The target is a DUF4440 domain-containing protein from Bacteroidota.

Target sequence: MKQYLLPLIMITLLFTGSATSTRAQKPSQAITQTILALDSLFWTSYNQCDSERMKQFVSDDVEFYHDKGGITLGKEKFLSSIKNNLCSNKEYRVRREAVKGTIHVYPLYNADQAYGAIISGDHYFYEHEKGKKEQLAGLAKFSNLWLLQNGTWRMARVLSYDHGPAPLPQLQKRP

Starting nanobody, numbered sequentially along the chain: QVQLVESGGGLVQPGRSLRLSCAASGYIFFMQKRAWYRQAPGKQRELVASIKYYGRTDYADSVKGRFTISRDNGKNTVYLQMNSLKPEDTAVYYCNVGPGRYWGQGTQVTVSS

All structures and binding effects here are model predictions, and experiments might show something different.

## Candidate 1: positions 30 and 33

In the nanobody's CDR1, tyrosine in place of Phe30 with proline in place of Lys33 is computed to be favorable. Phe30 lies against the target's His66 and His163; tyrosine hydrogen-bonds to His66 and leans on Lys68. Position 33 trades a salt bridge with target Glu129 for contact with the Tyr92 ring. Either substitution could be responsible, and both pass into the new parent.

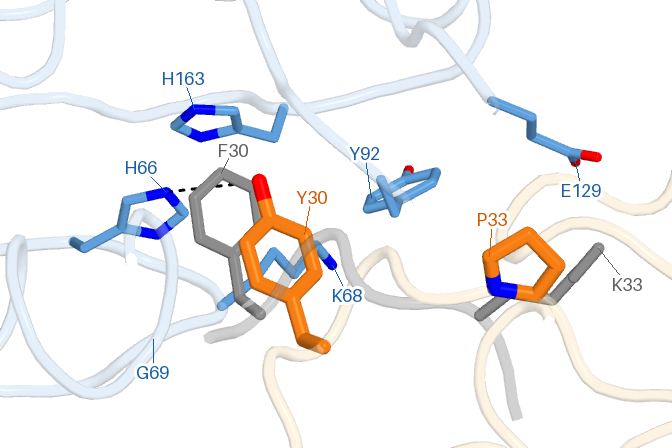
Tyr30 and Pro33 near target His66, Lys68, Tyr92 and Glu129, with old side chains gray, new ones orange and target residues blue. Here and below, any dashes link polar atoms that lie close in one sampled model; the text goes by what most predictions agree on, which may be fewer bonds.

## Candidate 2: position 54

Glutamine in place of Tyr54, in CDR2, is computed to be unfavorable. The tyrosine covers target Ala137, Gly138, Gly164 and Pro165, small residues that plausibly suit a flat ring. With glutamine the model cannot place the binder reliably, so the parent stays.

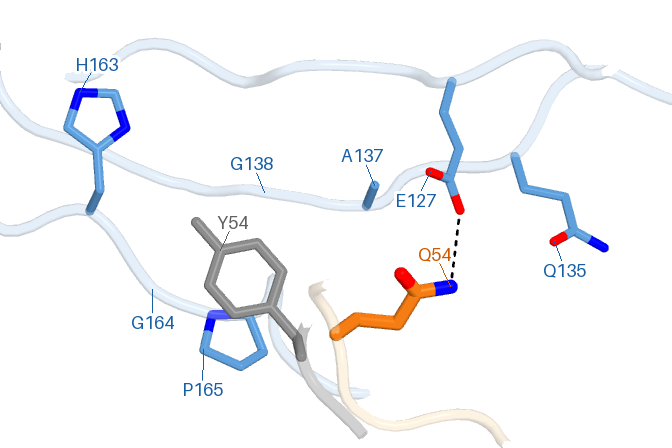
Glutamine in place of Tyr54, with target Ala137, Gly138, Gly164 and Pro165.

## Candidate 3: position 28

Asparagine in place of Ile28, in CDR1, is computed to be favorable. Isoleucine makes no consistent contact, whereas Asn28 hydrogen-bonds through its backbone to target Asn85. The pose also shifts: binder Tyr27 reaches Asn84, Tyr30 meets Gly69 and Asn85, and Phe29 leaves Leu86, Tyr92 and Val94. The benefit may come from this reseating more than from the amide itself. This becomes the parent.

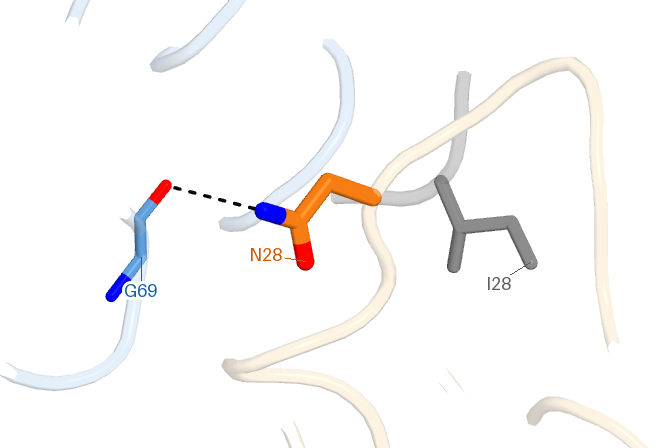
Asparagine in place of Ile28 near target Gly69, with the old binder superposed on the new pose.

## Candidate 4: positions 31 and 54

Phenylalanine in place of both Met31 and Tyr54 is computed to be unfavorable. Phe31 reaches target His66 and Gly69 but lacks methionine's backbone hydrogen bond to Asn85. Phe54 still covers Phe125, Ala137 and Gly138, but loses Gly164 and the hydrogen bond to His163. Binder Asn28 also lets go of Asn85. The cost cannot be assigned to either substitution, and neither is kept.

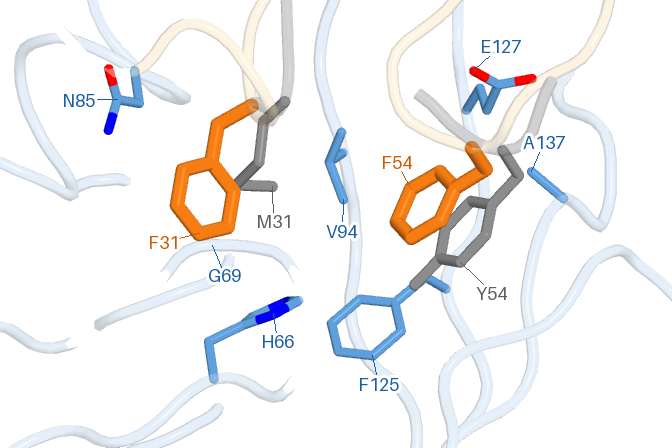
Phenylalanines at binder positions 31 and 54, with target His66, Asn85, Phe125 and Ala137.

## Candidate 5: positions 32 and 56

Histidine in place of Gln32, together with asparagine in place of Arg56, is computed to be strongly unfavorable. In the parent, Gln32 hydrogen-bonds to target Asn89 and the Asn85 backbone, while Arg56 in CDR2 forms salt bridges with Glu127 and Glu129. No dependable pose emerges for the variant. Losing the charge, the flexible amide or both could explain it, and the parent stands.

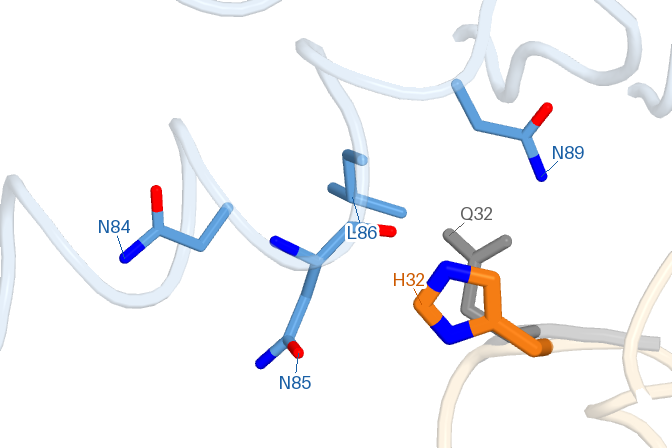
Histidine in place of Gln32, beside target Asn84, Asn85, Leu86 and Asn89.

## Candidate 6: position 54

With threonine in place of Tyr54, the effect is computed to be strongly unfavorable. Tyrosine spans target Phe125, Ala137, Gly138, His163 and Gly164, and threonine reaches only Ala137. Binder Tyr53 picks up Phe125, while Met31 loses its hydrogen bond to Asn85. A short, branched side chain apparently cannot cover this surface, so Tyr54 stays.

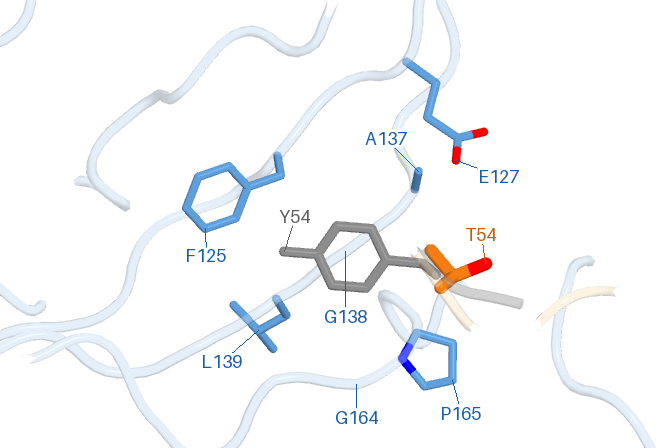
Threonine in place of Tyr54, with target Phe125, Ala137, Gly138 and Gly164.

## Candidate 7: positions 54 and 56

Glutamate in place of Tyr54 plus serine in place of Arg56 is computed to be strongly unfavorable. The binding geometry becomes too uncertain to read. The pair removes both the ring and the salt bridges, and adds negative charge near the target's acidic Glu127, any of which could hurt. Neither is carried forward.

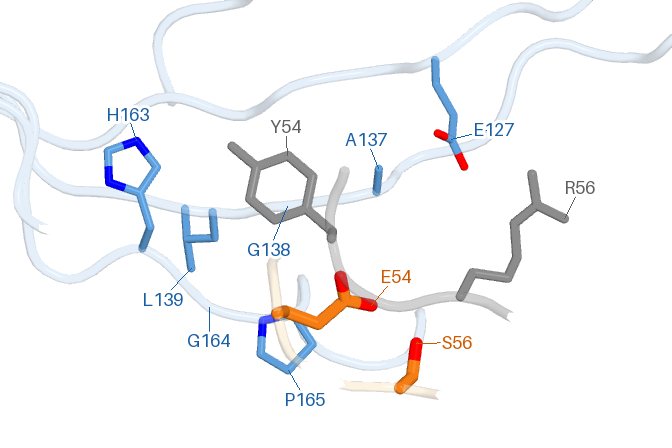
Glutamate in place of Tyr54 and serine in place of Arg56, near target Glu127, Ala137 and His163.

## Candidate 8: position 99

In CDR3, asparagine in place of Pro99 is computed to be roughly neutral. Proline rests against target Glu91, and asparagine keeps that contact while adding Asn89. Extra contact with this polar loop seems to buy little, and the parent retains proline.

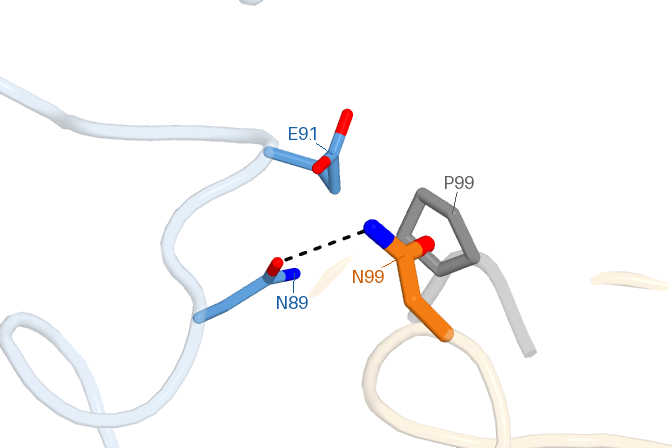
Asparagine in place of Pro99, beside target Asn89 and Glu91.

## Candidate 9: position 98

Proline in place of Gly98 is computed to make little difference. Both residues only graze target Asn89, although binder Gln32 gains a hydrogen bond to the Asn84 backbone. CDR3 appears to tolerate a stiffer backbone here without profiting from it. Gly98 remains.

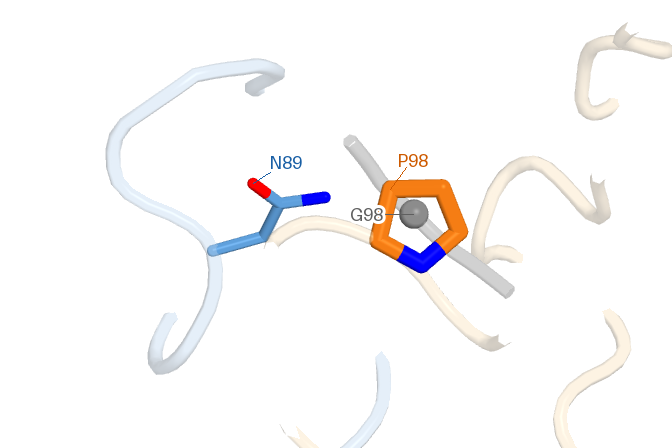
Proline in place of Gly98, next to target Asn89.

## Candidate 10: positions 31 and 53

The pairing of phenylalanine in place of Met31 with methionine in place of Tyr53 is computed to be favorable. Position 31 gives up target Val94 and its backbone bond to Asn85, and its ring now sits among His66, Gly69, Asn85 and Leu86. Position 53 in CDR2 leaves Val94 and a hydrogen bond with His66 to lie against Tyr92. Better nonpolar fit may outweigh the lost bonds, but Phe31 was also in candidate 4, so its value may depend on its neighbors. Both substitutions enter the parent.

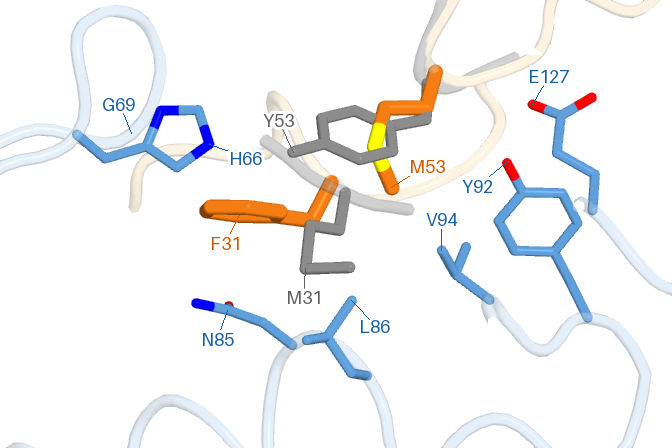
Phe31 and Met53 of the binder among target His66, Gly69, Asn85, Leu86 and Tyr92.

## Candidate 11: position 30

Asparagine in place of Tyr30 is computed to be strongly unfavorable. A hydrogen bond to the target's Lys68 backbone replaces the ring's contact with His66 and Lys68. Binder Asn28 loses the bonds it makes in this parent to the Lys68 and Gly69 backbone, and Phe31 slips off Leu86. The ring probably helps seat its CDR1 neighbors, and it is retained.

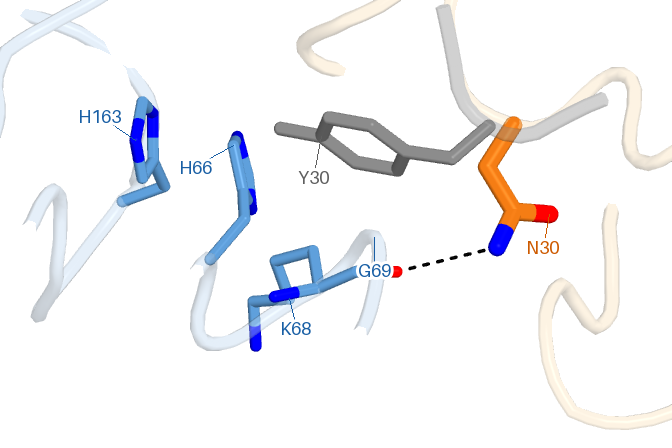
Asparagine in place of Tyr30, with target His66, Lys68 and Gly69.

## Candidate 12: positions 31 and 54

Methionine in place of Phe31, combined with phenylalanine in place of Tyr54, is computed to be about neutral. Met31 leaves target His66 and Gly69 but regains Val94 and the backbone bond to Asn85. Phe54 covers the same surface as tyrosine without the hydrogen bond to His163. This suggests the ring matters more than its hydroxyl, though the substitutions could offset each other. The parent is unchanged.

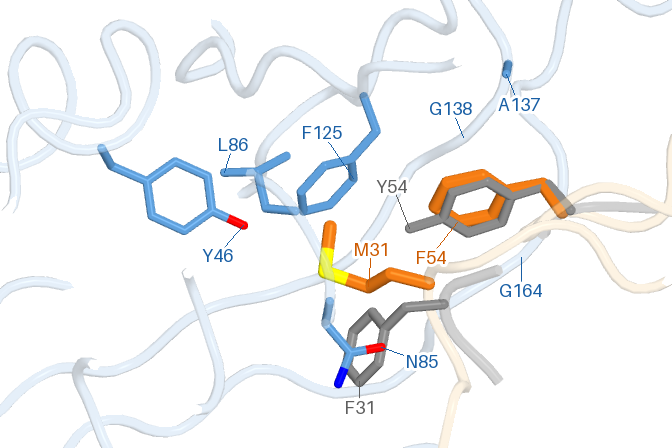
Met31 and Phe54 of the binder, with target Asn85, Leu86, Phe125 and Ala137.

## Candidate 13: positions 30 and 58

Glutamate in place of Tyr30 with lysine in place of Asp58 is computed to be strongly unfavorable. Glu30 merely brushes target His66, Lys68 and Gly69, and binder Asn28 loses its bond to Lys68. Asp58 in CDR2 sits near the like-charged Glu129, yet lysine finds no lasting partner. Given candidate 11, the missing ring is the likelier cause. Both are dropped.

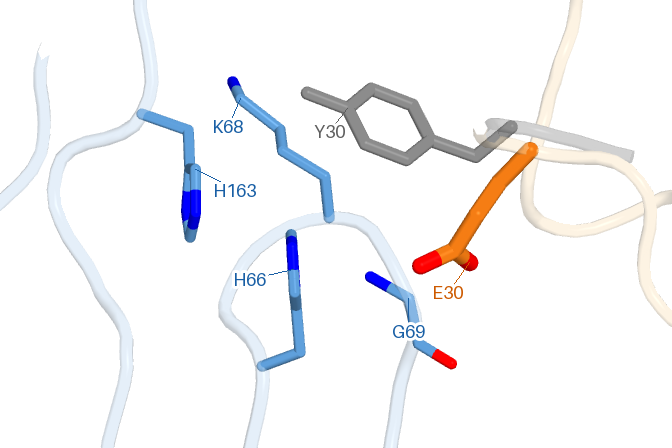
Glutamate in place of Tyr30, near target His66, Lys68 and Gly69.

## Candidate 14: positions 30 and 99

Tryptophan in place of Tyr30, alongside lysine in place of Pro99, is computed to be unfavorable. Trp30 keeps target His66 and Lys68 and adds His163. Lys99 leaves Asn89 but forms a salt bridge with Glu129, while binder Arg56 loses contact with Gln135. These mostly reasonable contacts do not explain the result, and the parent stays.

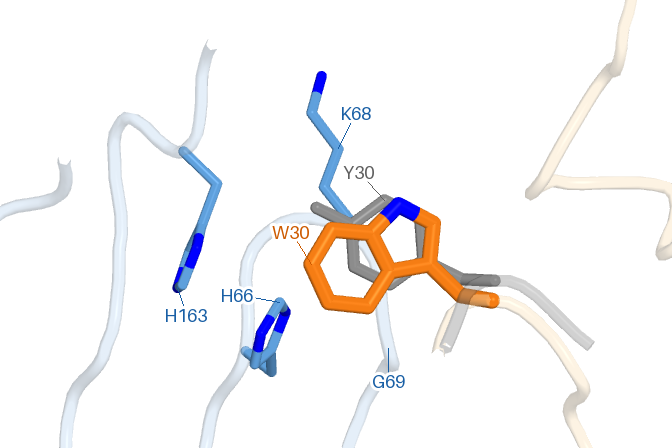
Tryptophan in place of Tyr30, with target His66, Lys68 and His163.

## Candidate 15: positions 58 and 99

For lysine in place of Asp58 and glutamine in place of Pro99, the effect is computed to be unfavorable. Lys58 swaps one like-charged neighbor, target Glu129, for another, Lys132. Gln99 keeps Glu91 but leaves Asn89, which also loses its hydrogen bond with binder Gln32. Either repulsion or a looser hold on that loop could contribute, and neither substitution is adopted.

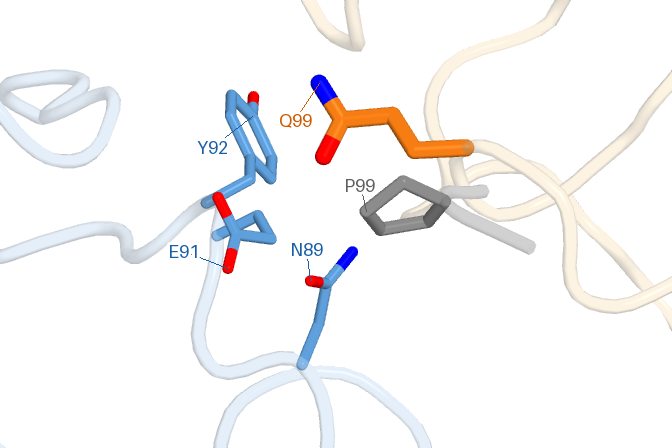
Glutamine in place of Pro99, beside target Asn89, Glu91 and Tyr92.

## Candidate 16: positions 30 and 31

Methionine in place of Tyr30 with asparagine in place of Phe31 is computed to be strongly unfavorable. Met30 still touches target His66 and Lys68 and adds Gly69, but Asn31 retains only Leu86. Binder Asn28 also loses its bond to the Gly69 backbone. Removing the adjacent rings probably leaves this patch poorly filled, and the parent stands.

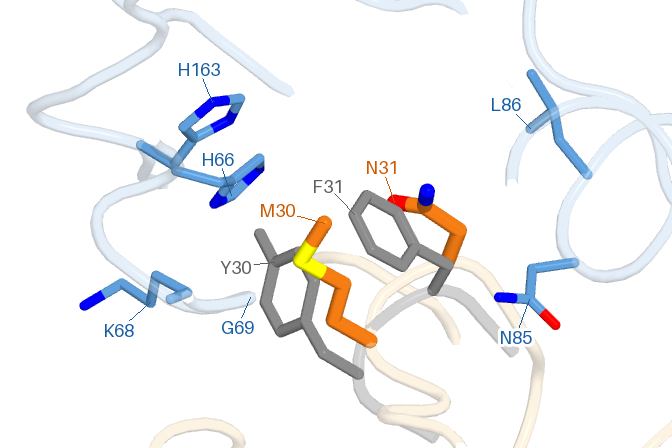
Met30 and Asn31 of the binder, with target His66, Lys68, Gly69, Asn85 and Leu86.

## What the predictions favor

The best design is candidate 10, carrying Asn28, Tyr30, Phe31, Pro33 and Met53. Its modelled interface is confident, and it is computed to be far more favorable than the start.

Final sequence: QVQLVESGGGLVQPGRSLRLSCAASGYNFYFQPRAWYRQAPGKQRELVASIKMYGRTDYADSVKGRFTISRDNGKNTVYLQMNSLKPEDTAVYYCNVGPGRYWGQGTQVTVSS

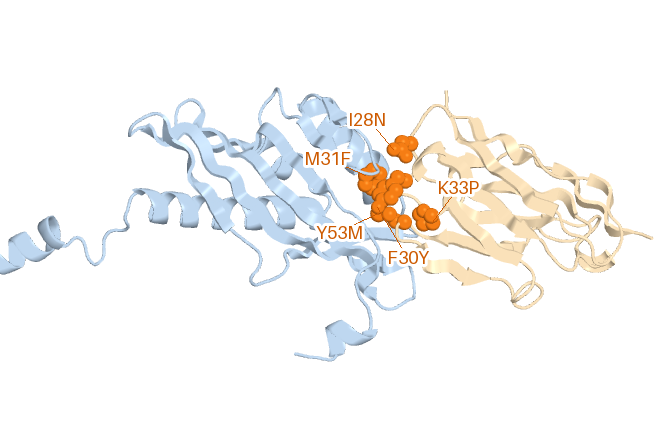
The final complex, with the target pale blue, the binder pale orange and side chains that differ from the start as orange spheres.

The predictions most clearly favor aromatic rings at binder positions 30 and 54. Tyr30 lies against target His66 and Lys68, and Tyr54 covers the strand and loop surface from Phe125 and Ala137 to His163. Phenylalanine at 54 can be tolerated, depending on the accompanying substitutions. Position 31 suits a large nonpolar side chain, phenylalanine or methionine, against the helix at Asn85 and Leu86, while binder Pro33 and Met53 meet Tyr92.

Polar contacts surround these. Binder Asn28 bonds to the target's Lys68 and Gly69 backbone, Gln32 to Asn85 and Asn89, and Lys52 and Arg56 pair with Glu129 and Glu127. Gln32 and Arg56 look worth keeping, though neither was changed alone.

The predictions argue against small or polar replacements for either ring, and give no support to lysine at 58. The substitutions tried at CDR3 positions 98 and 99 offer no computed gain, even when they add a contact or a salt bridge.